# Mutating an antibody Fv against a gamma-butyrobetaine hydroxylase-like domain

The target is a bacterial gamma-butyrobetaine hydroxylase-like N-terminal domain-containing protein.

Target sequence: MSQNSLFRPVKVQLLPESIIIQWDDGLISSYDHRYLRLNCRCAVCVGEWPSRREIDESTVPEDVYALEYTTVGQYALQFLWSDVHYTGIYTYELLRKLSTRT

Starting Fv, with its heavy chain (HC) and light chain (LC) each numbered sequentially: VH: QVQLVQSGAEVKKPGASVKVSCKGSGYTFEKLFIHWVRQAPGQRLEWIGEIYPKYSLKKYNQKFKGRVTLTVDISASTAYMELSSLRSEDTAVYYCARPPEDNPFSTALEIWGQGTLVTVSS VL: DVVMTQSPLSLPVTPGEPASISCRSSQSLLDEIGKSQLNWYLQKPGQSPQLLIYGGSNRASGVPDRFSGSGSGTDFTLKISRVEAEDVGVYYCMQHFYGPGTFGQGTKVEIK

The predicted pose of the binder on its target:
Amino acid sequence: MSQNSLFRPVKVQLLPESIIIQWDDGLISSYDHRYLRLNCRCAVCVGEWPSRREIDESTVPEDVYALEYTTVGQYALQFLWSDVHYTGIYTYELLRKLSTRT
Amino acid sequence: QVQLVQSGAEVKKPGASVKVSCKGSGYTFEKLFIHWVRQAPGQRLEWIGEIYPKYSLKKYNQKFKGRVTLTVDISASTAYMELSSLRSEDTAVYYCARPPEDNPFSTALEIWGQGTLVTVSS
Amino acid sequence: DVVMTQSPLSLPVTPGEPASISCRSSQSLLDEIGKSQLNWYLQKPGQSPQLLIYGGSNRASGVPDRFSGSGSGTDFTLKISRVEAEDVGVYYCMQHFYGPGTFGQGTKVEIK
């Protein structure tokens, strides 16, 4: 059997209050904008392995929101944030993981 | 045909301002960053800043903050870079550039304007 | 600011000869999915820069396969397997993973 099943978004919506992802298995995920922004895993936000750090929440505006998104390959999303941050890559695995934690 | 076409060469005196235009065609102008880069004679390329036209979101190299202003006119598909309080060391070719359309948040700059020579002389 | 350091700064070549250009960054450019955010440009005489390589090793559209990029993290190499006369110009490595975007000094490739 396949060792890896990757769920894929069929629809992504950037709403005023939240980011909504509908997945190909029927799950619907809702993310608070700032919550998702604070979970950016890029080196600018959290440093580079092995010296990873917690993001400094004071550097992220309380009213931050996602303006645009794009797909990266067939495995991730990338967002343009209102604080002009776009280096973060959110794999579908990460997005699913963050969905179950919220 | 995708292209970025810039305004012509300029000669300025120290203390003046210059405004360089960059007209995009053949793509959805408002949904791609426009970056500005300069090259002084015999020097490396130097990043000035970026603007996302749809929301007028801007980031500047701190070296230029306070002297550079990036703007857009979406109806004209044109980006502008204004540099004030010009000095002789601002003599350079100024370029606009944009990322790939299929990866709009790429750090790569796929399409470049032809460059605009700005000469600052007393 | 991330410092980008190229070597050599001048590279005279004979047509048909291979060429190799090094670029080192002062910080790792490795992203969270294991790709290095390093781009290479060629500026031919009298022209604007043109993108050759993005993401460390991916050739841009229309770039001949004699150009290849390699390396990861902080150390990168651009190779030209067989230099042609049209390949003369100044080669730049560039990063914009960390703000501000920064370029190497350039490597001038010329026919000797």

All structures and binding outcomes here are computational estimates, and none has been measured.

## HC F33I and HC F105L

What happens when HC F33I and HC F105L replace aromatic rings with aliphatic side chains?

The pair is predicted to diminish binding, so the starting design remains the parent. HC F33 rests against target L80 and Y86, whereas isoleucine only grazes Y86. HC L105 keeps most of the phenylalanine's contacts but loses target Y69. Thinner packing over this hydrophobic patch may be the cost.

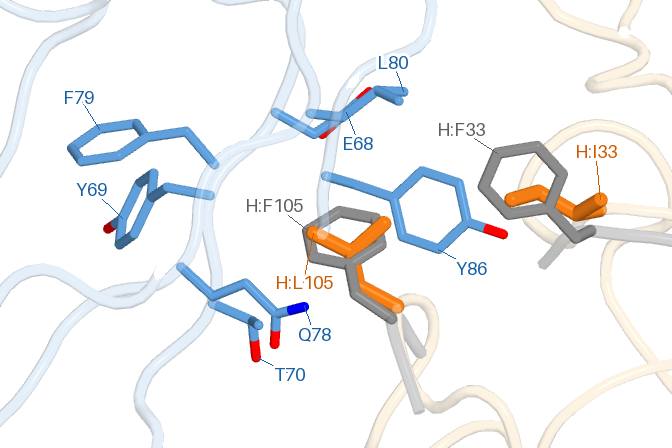
HC F33I and HC F105L near target L80 and Y86, with old side chains gray, new ones orange and target residues blue. The close-ups each come from a single predicted structure, whose polar contacts are dashed; the discussion ignores those that don't recur across predictions.

## LC E32G

Does removing a CDR-L1 side chain with LC E32G matter?

Predicted binding is about unchanged, and the parent stays. The glutamate lies against target C42 and I89 and hydrogen-bonds to the I89 backbone, while glycine merely brushes target R41. New contacts elsewhere, including LC F97 against target C42, may compensate.

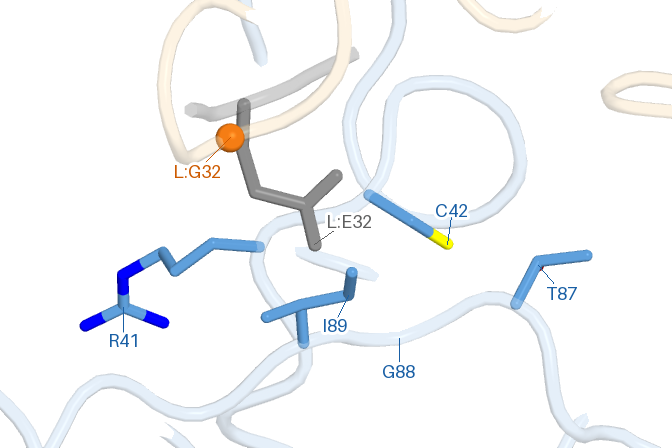
LC E32G beside target R41, C42 and I89.

## HC E50M

How does HC E50M, which removes a charge from CDR-H2, fare?

It leaves predicted binding much the same and is not kept. Methionine loses the glutamate's hydrogen bond to target Y86 but still packs against that residue, suggesting the bond is dispensable when packing remains.

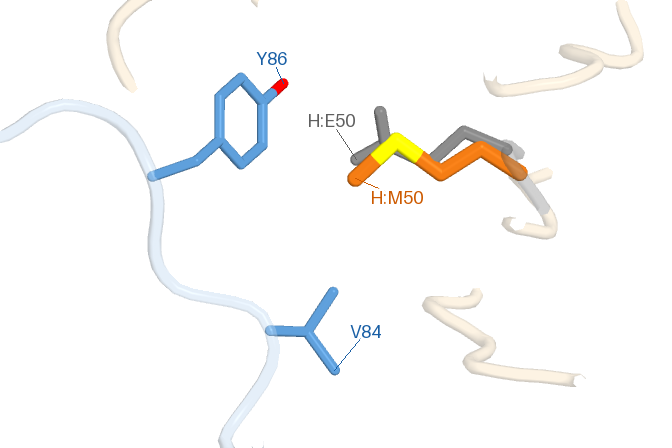
HC E50M with target V84 and Y86.

## HC E50D and LC F97D

What do the aspartates of HC E50D and LC F97D do?

They are predicted to diminish binding and are dropped. HC D50 retains the hydrogen bond to target Y86 without the packing. In CDR-L3, LC F97 covers target A43 and T87, but aspartate only skims V44 and T87. A charge probably suits this largely nonpolar spot poorly, though either mutation could contribute.

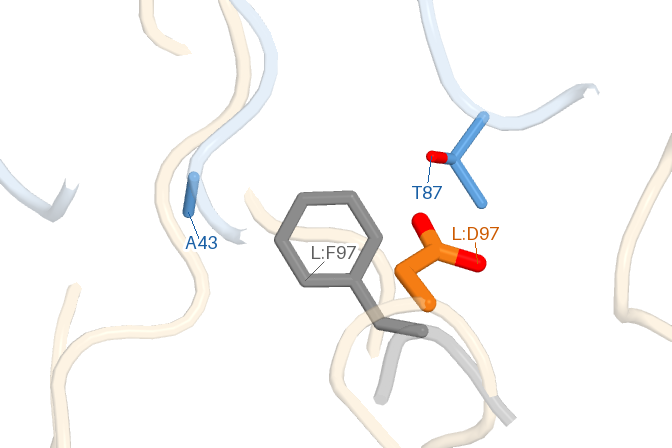
LC F97D next to target A43 and T87.

## HC F105L and LC D31N

What if HC F105L is paired with LC D31N?

This design is predicted to boost binding and becomes the parent. In CDR-H3, HC L105 gives up target Y69, keeps T70, Q78, F79, L80 and Y86, and adds a backbone hydrogen bond to Q78. LC residue 31 hardly reaches target I89 in either form. Leucine may seat the loop better, or removing the aspartate's charge may help. The same leucine accompanied a loss with HC F33I, which casts suspicion on that earlier partner.

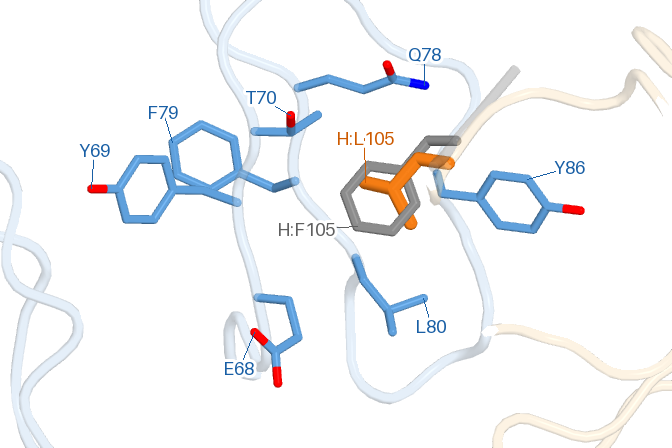
HC F105L among target T70, Q78, F79, L80 and Y86.

## LC E32I and LC I33Y

How does CDR-L1 take the neighboring mutations LC E32I and LC I33Y?

Binding is predicted to diminish, and neither is retained. LC I32 leans on target R41, abandoning the glutamate's contacts with C42 and I89. LC Y33 picks up a hydrogen bond to the target I89 backbone and reaches T91, but loses the isoleucine's contact with Y75. The replacement bond apparently does not make up for the rearrangement.

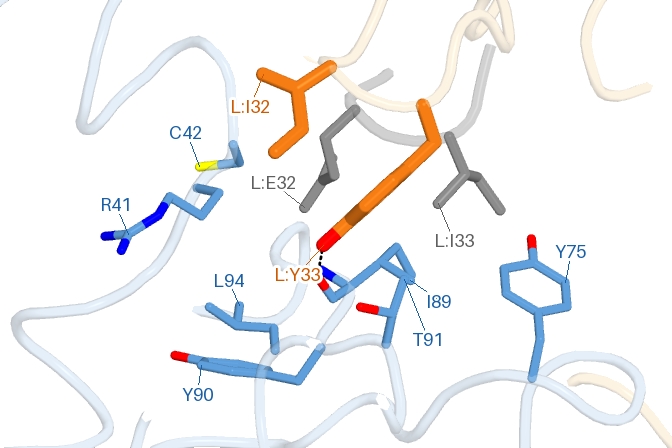
LC E32I and LC I33Y around target R41, Y75, I89 and T91.

## HC H35V

Does HC H35V, at the edge of the interface, make a difference?

Little changes in predicted binding, so the parent stands. The histidine scarcely meets target Y86, and valine has no consistent target contact. There seems to be little here to lose.

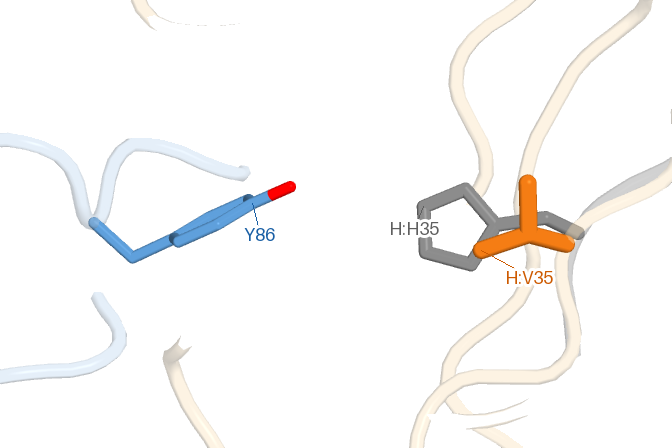
HC H35V near target Y86.

## HC L105F and LC E32P

What follows from restoring a ring with HC L105F while adding LC E32P?

The combination is predicted to diminish binding and is set aside. HC F105 extends to target E68 and Y69 but loses the backbone hydrogen bond to Q78. LC P32 touches target R41 and C42 and gives up both packing and hydrogen bonding with I89. The result fits a preference for leucine at HC 105, although proline could also constrain CDR-L1 unfavorably.

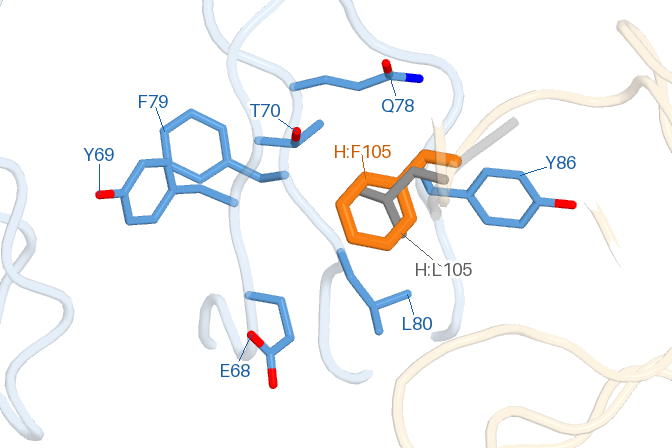
HC L105F with target E68, Y69, Q78 and Y86.

## HC K59L and LC E32V

What comes of trading charged residues for hydrophobic ones in HC K59L and LC E32V?

Predicted binding diminishes, leaving the parent in place. HC L59 contacts target V84 just as lysine does. LC V32 shifts from target C42 and I89 to R41, and neighboring LC I33 also loses I89. The visible losses lie mostly in the light chain, but neither mutation is tested alone.

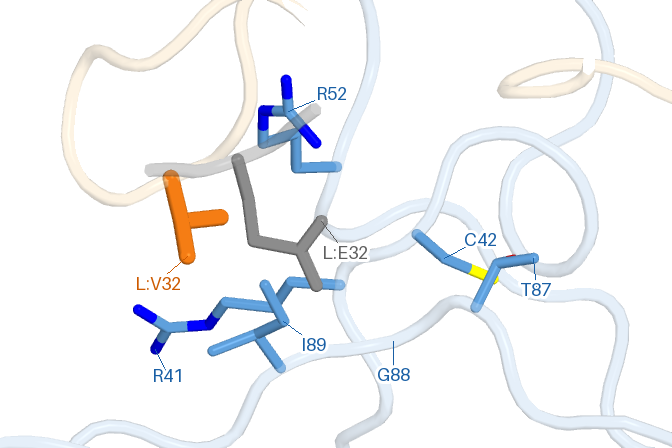
LC E32V beside target R41, C42 and I89.

## HC E50I and HC Y55L

How does CDR-H2 respond to HC E50I and HC Y55L?

They are predicted to diminish binding sharply and are discarded. HC Y55 packs against target L67 and E68, hydrogen-bonding to the L67 backbone and to E68. Leucine keeps only the L67 packing. HC I50 contacts target Y86 without a hydrogen bond, much like the tolerated methionine, so losing the tyrosine is the likelier cause.

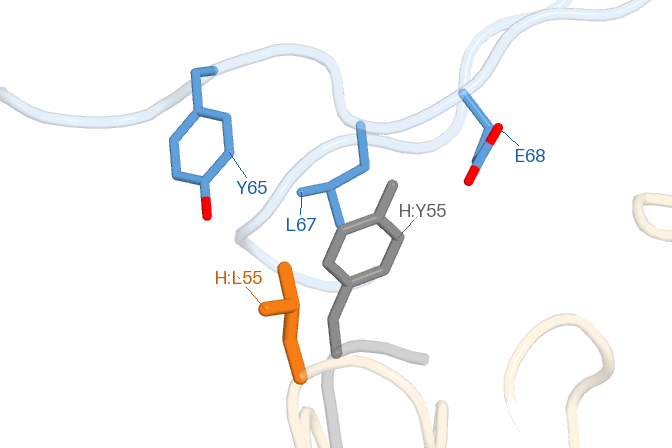
HC Y55L next to target L67 and E68.

## HC E50V and HC Y55T

What about smaller residues at those positions, HC E50V and HC Y55T?

Binding is again predicted to diminish greatly, and the parent is kept. HC V50 loses steady contact with target Y86, and HC T55 only grazes target L67. Threonine has a hydroxyl but is probably too short to place it where tyrosine does. Both losses may count.

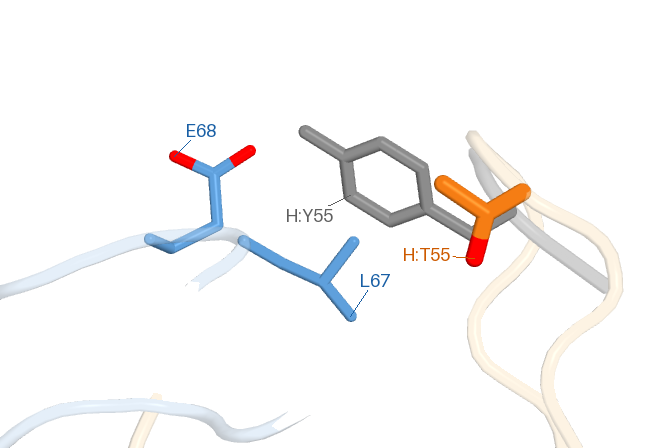
HC Y55T with target L67 and E68.

## HC L105T and LC F97S

What is the effect of small polar residues in both CDR3 loops, HC L105T and LC F97S?

This design is predicted to diminish binding steeply and goes no further. HC T105 hydrogen-bonds to target Q78 but lacks leucine's broad packing. LC S97 only brushes target V44 and T87, where phenylalanine covers A43 and T87. The loss of nonpolar surface at either or both sites is a plausible explanation.

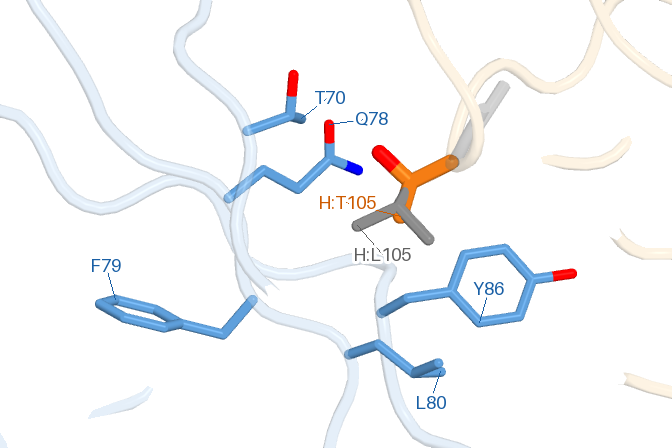
HC L105T among target T70, Q78, L80 and Y86.

## HC Y52F and LC Y98F

What happens when HC Y52F and LC Y98F remove tyrosine hydroxyls?

Together they are predicted to boost binding, and both enter the parent. HC F52 still rests on target E68 and L80, and LC F98 on target A43 and V44, so the contacts do not explain the gain. One possibility is that a hydroxyl at either site costs more to pull out of water than it earns at the interface.

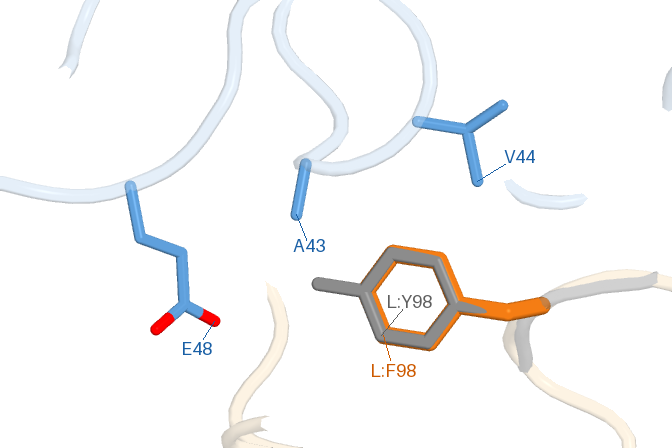
LC Y98F near target A43, V44 and E48.

## HC L57F and HC K58R

How do the bulkier HC L57F and HC K58R fare in CDR-H2?

They are predicted to diminish binding severely and are not adopted. HC F57 keeps leucine's contacts with target L67, S82 and V84 but loses L80. HC residue 58 remains at the fringe of target V84. The ring may fit less well than a branched side chain, though the contact changes are modest for so large a drop.

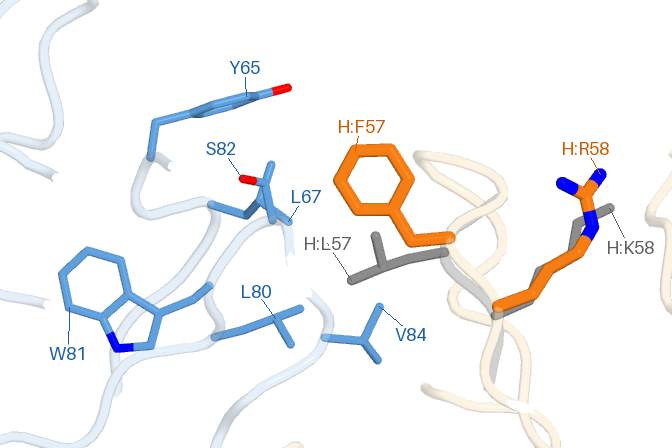
HC L57F and HC K58R around target L67, L80, S82 and V84.

## HC L105I and LC H96F

What results from combining HC L105I with LC H96F?

Predicted binding diminishes greatly, so the parent holds. HC I105 keeps much of leucine's packing but loses target F79 and the backbone hydrogen bond to Q78. LC residue 96 has only a glancing contact with target Y86 either way. Branching nearer the backbone may unsettle CDR-H3, or the new phenylalanine may disturb the antibody's own packing.

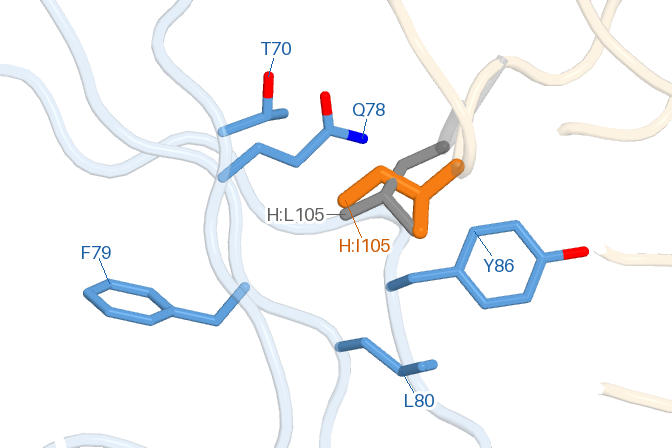
HC L105I with target Q78, F79, L80 and Y86.

## LC S28E

Does adding a negative charge with LC S28E change anything?

Predicted binding holds roughly level, and the mutation is left out. Serine hydrogen-bonds to target E48, whereas glutamate packs against it and brings like charges together. New contacts from LC E32 to target G88 and the C42 backbone may offset any repulsion.

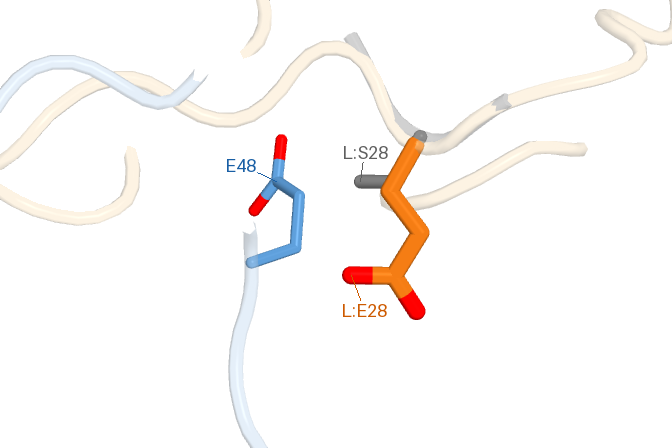
LC S28E beside target E48.

## HC N103K and LC E32A

What do HC N103K and LC E32A do together?

They are predicted to diminish binding, and the parent is unchanged. HC residue 103 has no stable target contact before or after. LC A32 only skims target R41, losing the glutamate's packing against R41, C42 and I89 and its bond to the I89 backbone. Since glycine was tolerated here in the starting design, the altered parent or the added lysine may also matter.

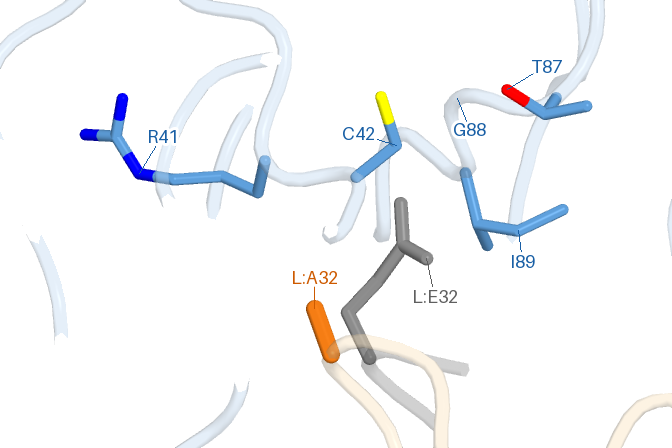
LC E32A near target R41, C42 and I89.

## LC F97Y

What does adding a hydroxyl with LC F97Y do?

It is predicted to boost binding and is carried forward. Tyrosine preserves the ring's packing against target A43 and T87, reaches C42 and hydrogen-bonds to the A43 backbone. LC E32 also gains a bond to the target C42 backbone. This mutation stands alone, so the gain belongs to it, probably because the hydroxyl finds a partner without sacrificing packing.

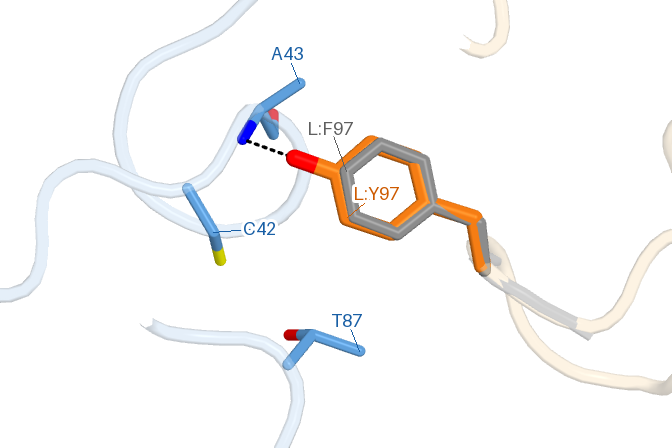
LC F97Y with target C42, A43 and T87.

## HC Y52F, HC F105L, LC D31N, LC F97Y and LC Y98F

Which design is best overall?

The one carrying these five mutations is predicted to boost binding greatly over the start, and its interface is modelled with confidence.

Final sequence: VH: QVQLVQSGAEVKKPGASVKVSCKGSGYTFEKLFIHWVRQAPGQRLEWIGEIFPKYSLKKYNQKFKGRVTLTVDISASTAYMELSSLRSEDTAVYYCARPPEDNPLSTALEIWGQGTLVTVSS VL: DVVMTQSPLSLPVTPGEPASISCRSSQSLLNEIGKSQLNWYLQKPGQSPQLLIYGGSNRASGVPDRFSGSGSGTDFTLKISRVEAEDVGVYYCMQHYFGPGTFGQGTKVEIK

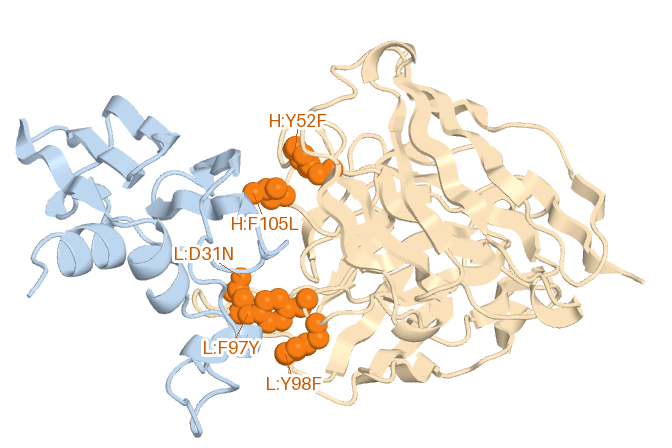
The whole final complex, with the target pale blue, the binder pale orange and side chains that differ from the start as orange spheres.

What does this target want from a binder?

The predictions favor well-fitted hydrophobic packing around target L80 and Y86, supplied by aromatic HC F33 and by leucines at HC 57 and 105. At target L67 and E68 they favor HC Y55, which both packs and hydrogen-bonds. HC K54 adds a salt bridge to E68, though it is never varied.

Around target A43, the predictions favor aromatic residues at LC 97 and 98. Hydroxyls appear most useful where they have a partner: tyrosine is favored at LC 97, while phenylalanines at HC 52 and LC 98 are favored as a pair. HC 35, HC 50, LC 28 and LC 32 each tolerate a lone substitution, but glutamate is the safer choice at LC 32, since every paired design replacing it loses predicted binding.

The predictions argue against small or charged residues at LC 97, shrinking HC 33 or 55, enlarging HC 57, and beta-branched residues at HC 105. Each of these warnings is inferred from paired mutations.